# Fitting a minibinder to the sheet of a DUF3137 protein

How do you cover a β-sheet where greasy side chains lie right beside acidic ones? A binder has to bury the first kind without leaving the second short of water or polar partners. That was the problem posed by our target, a DUF3137 domain-containing protein from Hymenobacteraceae.

Target sequence: MDTIRRFSSNSEEELWRQLTLDIARDKNLTSYSAQLLLHDTEVFLDIDIDLGGGFEGGSSSTTFMAPVPTSVPLRFALHEQNWMSEIGKFFGMGDAQLNLPDLDDAFVIKANDPQALAALLSDAKVRETLLEHSNCELKLSVDHDEPDATPFLTFSKDDAILDMVKLQDVYRMVLTLVQKLSPPVTSTTGFDKL

Starting minibinder, 89 residues: SSFVEKVKNSSGLSEEQKKIVDALFELYEENKGNLPSLEKAQEAKKLMKENGFSAPIAFFMVVYASVRMKPGVNPEVFLEKLVDLVKSQ

Co-folded model of the target and the binder:
Amino acid sequence: MDTIRRFSSNSEEELWRQLTLDIARDKNLTSYSAQLLLHDTEVFLDIDIDLGGGFEGGSSSTTFMAPVPTSVPLRFALHEQNWMSEIGKFFGMGDAQLNLPDLDDAFVIKANDPQALAALLSDAKVRETLLEHSNCELKLSVDHDEPDATPFLTFSKDDAILDMVKLQDVYRMVLTLVQKLSPPVTSTTGFDKL
Amino acid sequence: SSFVEKVKNSSGLSEEQKKIVDALFELYEENKGNLPSLEKAQEAKKLMKENGFSAPIAFFMVVYASVRMKPGVNPEVFLEKLVDLVKSQ
């Protein structure tokens, strides 16, 4: 029985090695989906490849999705700067609170708590990764109307990221953000959440 | 008779939209919180993209239908959400 691929490890190096080998075996790579589980942190990966000149007509994509605890109140969206958007003005201080002129130039930002978003994006490697993919969307939202619906952190880009080093950089950004969004553990280790 | 047929027929869906709802609801029914069948997940995603869904939304709906709707979720609420999302495209 074939399901979407699952890679599970306590070592990011081993998980990424397995993913890299599996992607390389797909000689007809037009669509690729996997569940990536590093310890207890779950991230879904989806890559679509437009072969050009084919019957599909147009676009490739890369998507990472990670569930976030329902207790997390932060909601936001970052879109590339050239879109018409209703965000930024919704909270009045989103862009000024970030004080991140490179991000302000590259993205239109919508957030219910701009201060919390600025703290979430404070890691320099996170900002470098976003700026390298300035035509992306990064979003933390709930896409259904149930009161206890699981929010998802979603990175999406209208391009297939097939360089495994660059793909891993995006994966690490998503991991960093999900881990910062998790409530503190009660144990002495500090950063993991059970 | 299934509540699925009642909702699909009363919601003003096109035939293509009904196929999308069927494919996603089948993933929900078959997988019950397990990872989806690769073939069916790819088929559902492709069908959604052909009908105007973005790749992130299509993939979200496949993941949601397969692995996140299992515990305590009312199937009618999920079906109504599917119908609403499909109609909004």

At the start, the binder's helix 4 lay across target Phe44, Met65 and Phe152. Helix 3 offered lysines to target Asp46 and Asp48, while the preceding loop ran along the target's N-terminus. Every complex here was modeled, and every binding outcome was predicted rather than measured. Each trial began from the best design so far, which I'll call the incumbent.

## Trial 1: p.Lys46Leu and p.Phe60Ile

Under p.Lys46Leu and p.Phe60Ile, predicted affinity did not appreciably move. Position 46, in helix 3, had no steady target contact either way. In helix 4, isoleucine kept target Met65 but traded Asp143 and Phe152 for Thr154. Nearby binder residues gained packing, perhaps compensating. The starting design remained the incumbent.

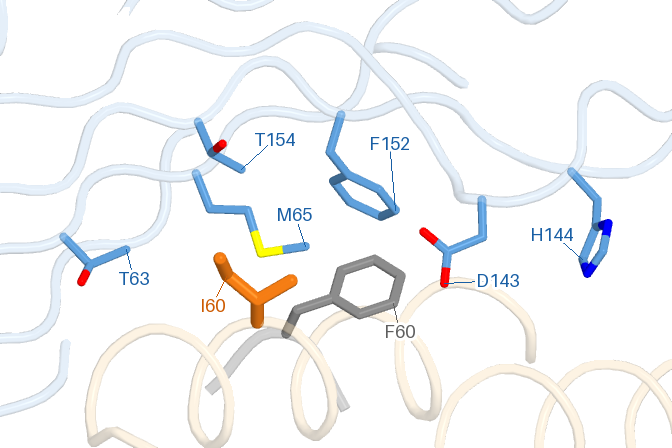
Here is p.Phe60Ile near target Met65, Asp143, Phe152 and Thr154, with the old side chain gray, the new orange and the target blue. Only one of the repeated predictions is pictured each time, with dashes for its possible hydrogen bonds; the text goes by what most predictions agree on, which may be fewer bonds.

## Trial 2: p.Leu38Glu

Swapping in p.Leu38Glu left a much stronger predicted binder, our new incumbent. This helix 3 residue kept its backbone hydrogen bond to target Asp2 and its packing against Ile4, but exchanged contact with Thr3 for a salt bridge to Arg5. That charge pairing probably drove the gain. Binder Gln42 also acquired a hydrogen bond to target Ser33.

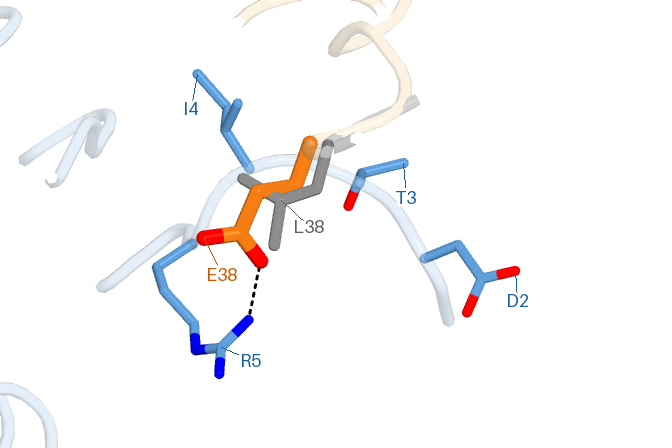
We see p.Leu38Glu beside target Asp2, Thr3, Ile4 and Arg5.

## Trial 3: p.Ala55Pro

The prediction flagged p.Ala55Pro as probably tighter than the incumbent, and it was kept. Alanine had only grazed target Asp48 and Ser61, whereas proline rested against Ser61. Its ring restricts the backbone, so it may also have steadied the beginning of helix 4.

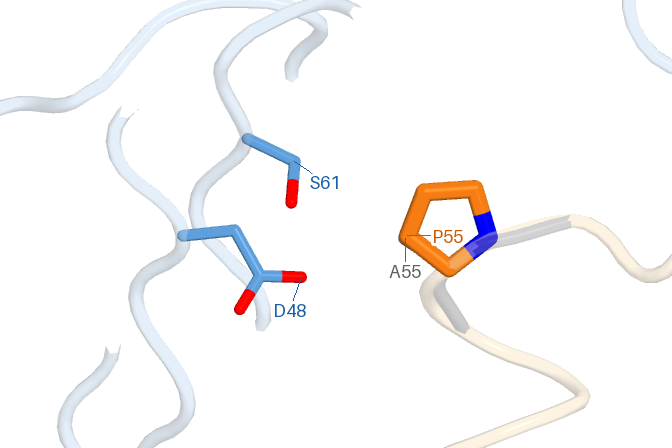
This is p.Ala55Pro with target Asp48 and Ser61.

## Trial 4: p.Glu38Arg

The computed verdict on p.Glu38Arg was greatly reduced binding. The backbone hydrogen bond survived, but the salt bridge to target Arg5 vanished. Putting one positive charge near another was a likely cause, consistent with glutamate's advantage over leucine. Glutamate stayed.

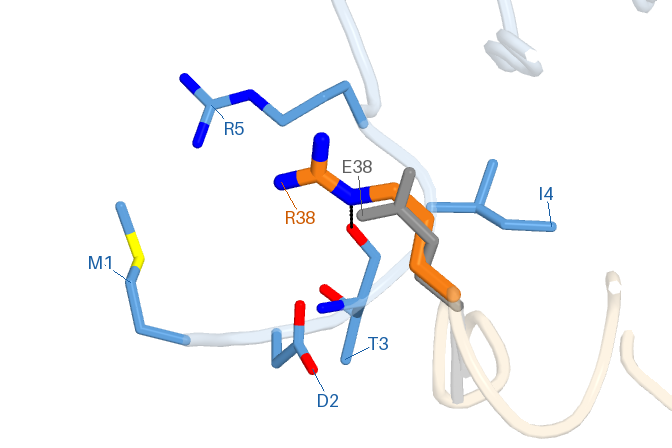
Target residues Met1 through Arg5 accompany p.Glu38Arg.

## Trial 5: p.Ser37Tyr, p.Tyr64Thr and p.Lys81His

Under p.Ser37Tyr, p.Tyr64Thr and p.Lys81His, predicted affinity fell steeply, and the incumbent stood. The loop serine had touched target Met1, the helix 4 tyrosine had brushed target His144, and the helix 5 lysine had lain against target Glu146. The variant could not be placed reliably, so I cannot single out a culprit.

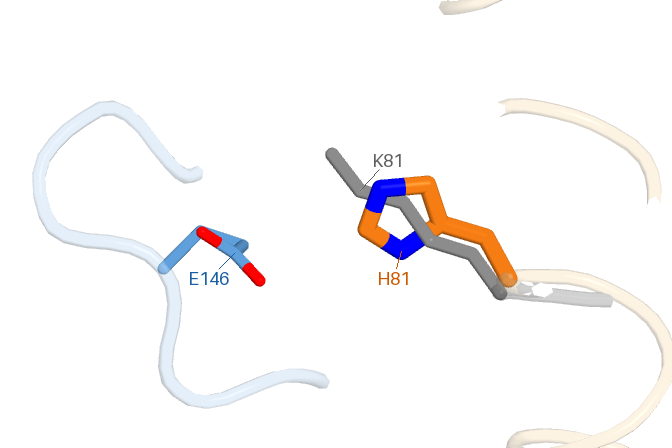
Laid onto the incumbent's pose, p.Lys81His appears beside target Glu146.

## Trial 6: p.Gln42Glu

Swapping in p.Gln42Glu left a far weaker predicted binder, so glutamine stayed. In helix 3, its amide had hydrogen-bonded to target Ser33. Glutamate bonded to target Ser31 instead, while binder Lys45 engaged both serines and lost its salt bridge to target Asp48. The new charge plausibly diverted that lysine.

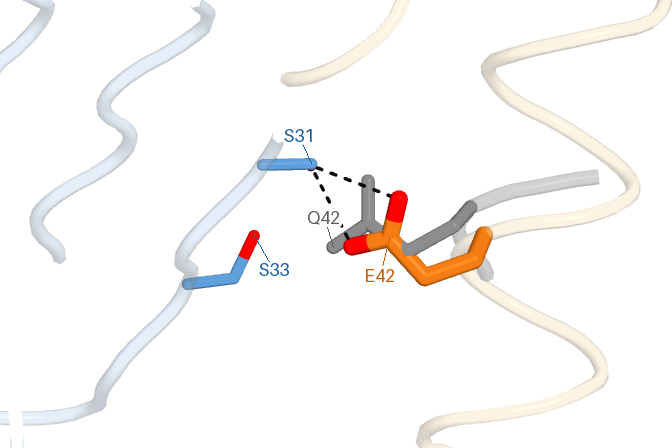
Here p.Gln42Glu is drawn with target Ser31 and Ser33.

## Trial 7: p.Val67Met

The change p.Val67Met was flagged as probably looser than the incumbent in the prediction, and was dropped. Valine, in helix 4, had sat against target Phe44; methionine only skimmed target Gln35 and Glu42. The binder shifted, and its Lys45 lost the bridge to target Asp48, suggesting that the longer side chain did not fit.

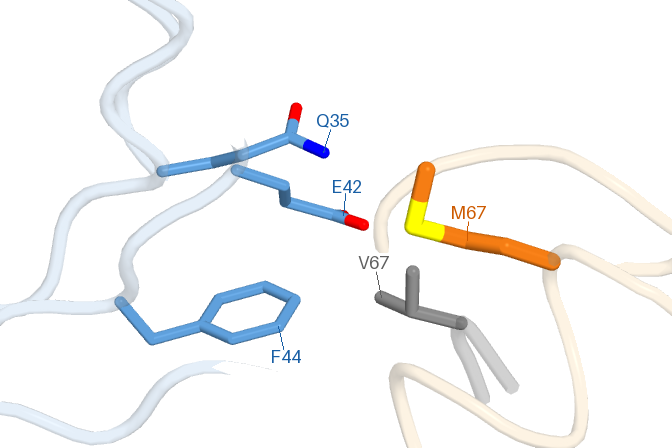
We see p.Val67Met near target Gln35, Glu42 and Phe44.

## Trial 8: p.Glu29Lys and p.Arg68Leu

The verdict on p.Glu29Lys with p.Arg68Leu was reduced predicted binding, and neither was kept. Position 29, in helix 2, made no lasting target contact. In helix 4, leucine gave up arginine's salt bridge to target Glu42 and its packing against Pro67 and Phe152. Those losses might have mattered, but so might the charge reversal at position 29.

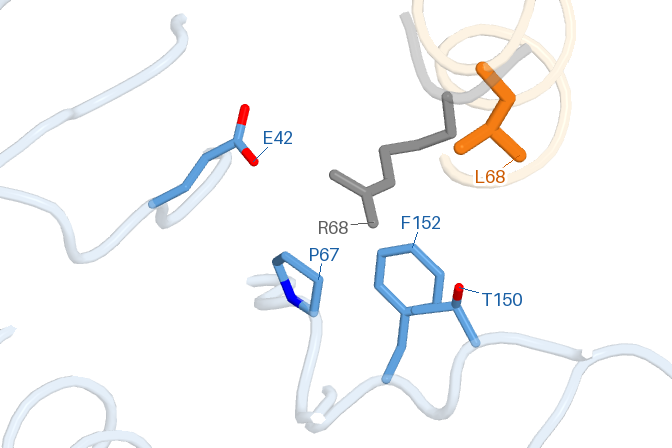
This is p.Arg68Leu with target Glu42, Pro67 and Phe152.

## Trial 9: p.Ser37Gln

Under p.Ser37Gln, modeled affinity dropped sharply, so serine stayed. It had contacted target Met1, and the variant had no trustworthy placement. A small serine may suit the turn into helix 3, which would also fit the earlier result involving tyrosine, though the contacts could not establish this.

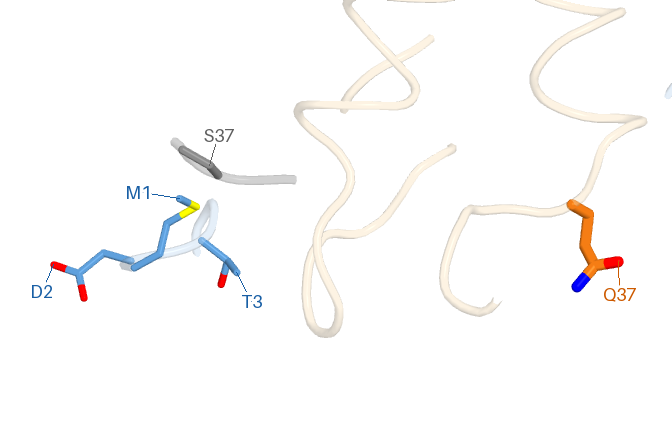
Laid onto the incumbent's pose, p.Ser37Gln appears by target Met1, Asp2 and Thr3.

## Trial 10: p.Asn34Gly, p.Arg68Leu and p.Met69Ala

Swapping in p.Asn34Gly, p.Arg68Leu and p.Met69Ala gave a stronger predicted binder, and all three were carried forward. Loop positions 34 and 69 had no steady target contacts before or after, while Leu68 this time reached target Phe152. The salt bridge to target Glu42 was evidently dispensable in this combination, but the contacts did not explain the gain.

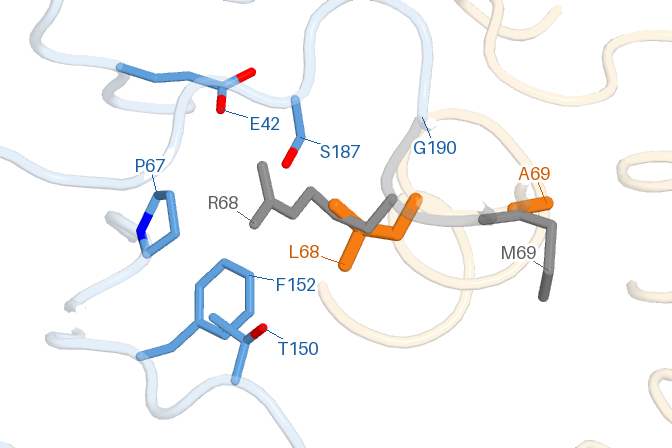
Here are p.Arg68Leu and p.Met69Ala with target residues including Glu42, Pro67 and Phe152.

## Trial 11: p.Pro55Ala, p.Phe59Lys and p.Val67Asn

The prediction flagged p.Pro55Ala, p.Phe59Lys and p.Val67Asn as probably far looser than the incumbent, which stood. Binder Phe59 had spanned target Ser33, Phe44, Leu45, Asp46 and Met65, with the proline on target Ser61 and the valine on target Phe44. No dependable pose emerged. Polar groups over the greasy patch were a likely problem, although no change was isolated.

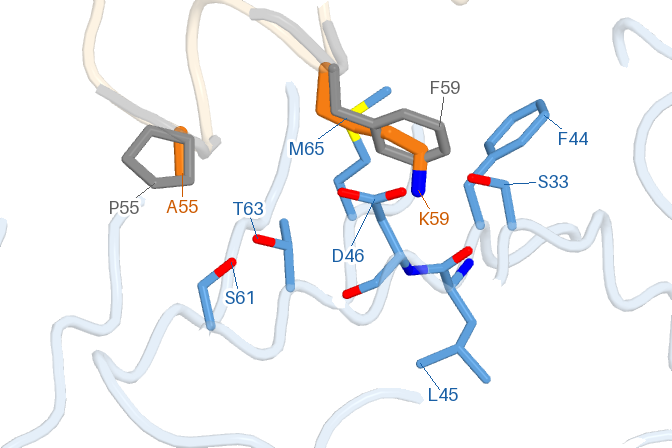
Laid onto the incumbent's pose, p.Phe59Lys and p.Pro55Ala appear with target Phe44, Asp46, Ser61 and Met65.

## Trial 12: p.Phe60Val

The computed verdict on p.Phe60Val was reduced binding, so phenylalanine stayed. Valine retained target Met65 and Phe152 but lost Asp143, and binder Phe59 came away from target Met65. Since isoleucine had been tolerated in the first trial's pair, I suspect that bulk mattered more than aromaticity.

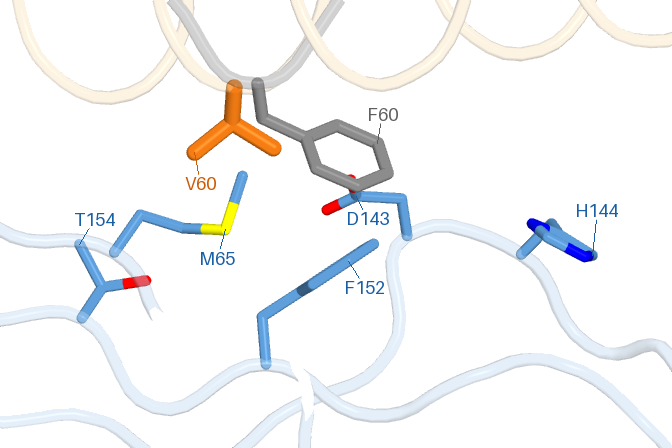
We see p.Phe60Val near target Met65, Asp143 and Phe152.

## Trial 13: p.Leu85Tyr

Under p.Leu85Tyr, predicted affinity moved downward, and leucine was retained. Both side chains reached from helix 5 to lie against target His144, so the contacts offered no explanation.

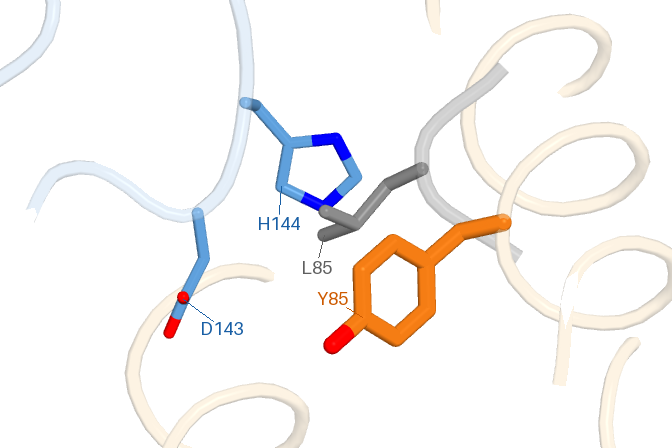
Target Asp143 and His144 accompany p.Leu85Tyr.

## Trial 14: p.Lys32Pro and p.Val73Glu

Swapping in p.Lys32Pro and p.Val73Glu left a stronger predicted binder, which became the incumbent. Neither loop position held a steady target contact before or after, but binder Tyr64 gained packing against target Glu146. Proline might have stiffened its loop, or glutamate suited an exposed site; the trial could not separate these indirect effects.

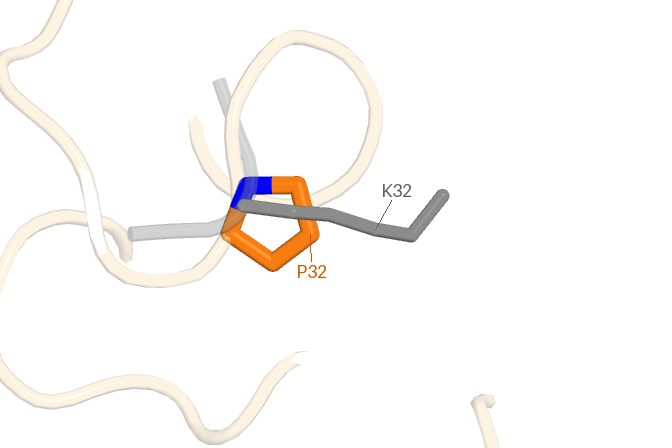
This is p.Lys32Pro, with no target residue close enough to draw.

## Trial 15: p.Lys45His

The prediction marked p.Lys45His as probably much looser than the incumbent, and it was discarded. From helix 3, lysine had formed salt bridges with target Asp46 and Asp48. Histidine, shorter and mostly neutral, scarcely reached them, which probably explains the loss. Binder Pro36 also lost its backbone hydrogen bond to target Ile4.

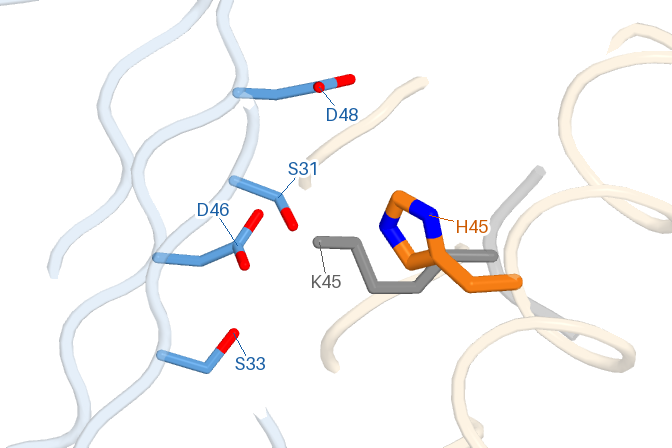
Here p.Lys45His is drawn with target Ser31, Ser33, Asp46 and Asp48.

## Trial 16: p.Val63Ala and p.Leu68Phe

The verdict on p.Val63Ala with p.Leu68Phe was reduced predicted binding, so the incumbent stood. In helix 4, valine had covered target Phe44 and Met65, whereas alanine merely brushed Met65. Phenylalanine kept target Phe152 and added Phe44 and Pro67. Extra packing at the edge may not have repaid a gap in the center, though neither change was tested alone.

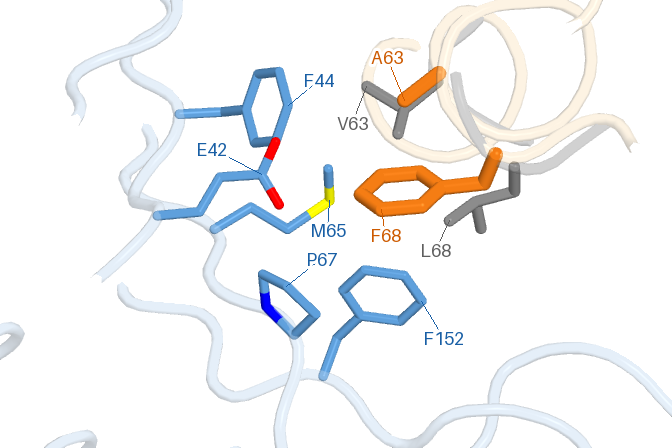
We see p.Leu68Phe and p.Val63Ala with target Phe44, Met65, Pro67 and Phe152.

## Trial 17: p.Leu35Tyr, p.Glu38Leu and p.Phe60Leu

Under p.Leu35Tyr, p.Glu38Leu and p.Phe60Leu, predicted affinity fell a long way, and none was kept. The loop tyrosine gained a hydrogen bond to target Gln35 but lost Ile4. Binder Leu38 forfeited the bridge to target Arg5, and binder Leu60 missed target His144. Given trial 2, I suspect the missing bridge, although the other changes could have contributed.

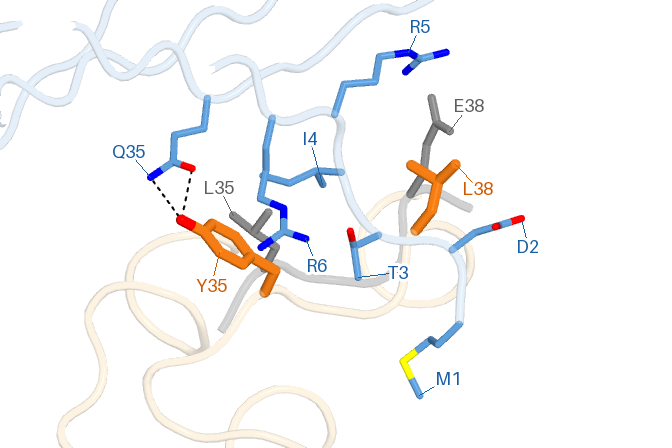
Here are p.Leu35Tyr and p.Glu38Leu near target Ile4, Arg5, Arg6 and Gln35.

## What this target wanted

The overall best design came from trial 14 and was predicted to bind far better than the start, with a confidently modeled interface. It carried p.Lys32Pro, p.Asn34Gly, p.Leu38Glu, p.Ala55Pro, p.Arg68Leu, p.Met69Ala and p.Val73Glu.

Final sequence: SSFVEKVKNSSGLSEEQKKIVDALFELYEENPGGLPSEEKAQEAKKLMKENGFSPPIAFFMVVYASVLAKPGENPEVFLEKLVDLVKSQ

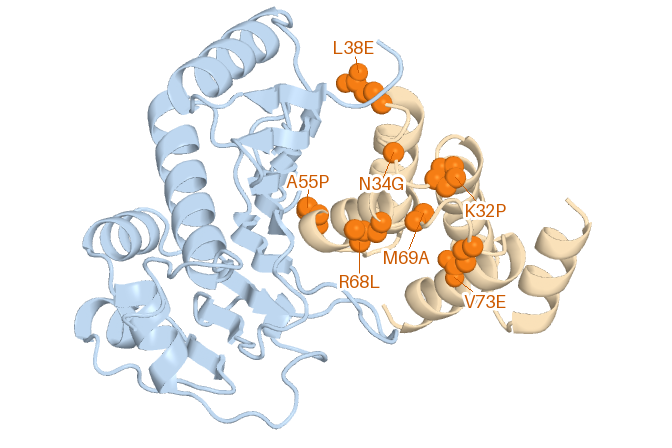
The final complex shows the target in pale blue, the binder in pale orange and the changed side chains as orange spheres.

The predictions favored a closely fitted hydrophobic face on helix 4. Bulky Phe59 and Phe60, with compact Val63 and Val67, covered the target's Phe44, Met65 and Phe152, while binder Pro55 met target Ser61.

On helix 3, they favored matched polar partners: an acid at 38 for target Arg5, a neutral amide at 42 for target Ser31 and Ser33, and a long, positive side chain at 45 for target Asp46 and Asp48. Binder positions 36 and 38 held the target's N-terminus through backbone hydrogen bonds, with a small serine between them.

They disfavored breaking those charge pairs, adding an acid at 42, enlarging positions 37, 67 or 85, and hollowing out the hydrophobic face or making it polar. Some predicted gains came with loop changes away from the target, but only in combinations, so no single one earned the credit.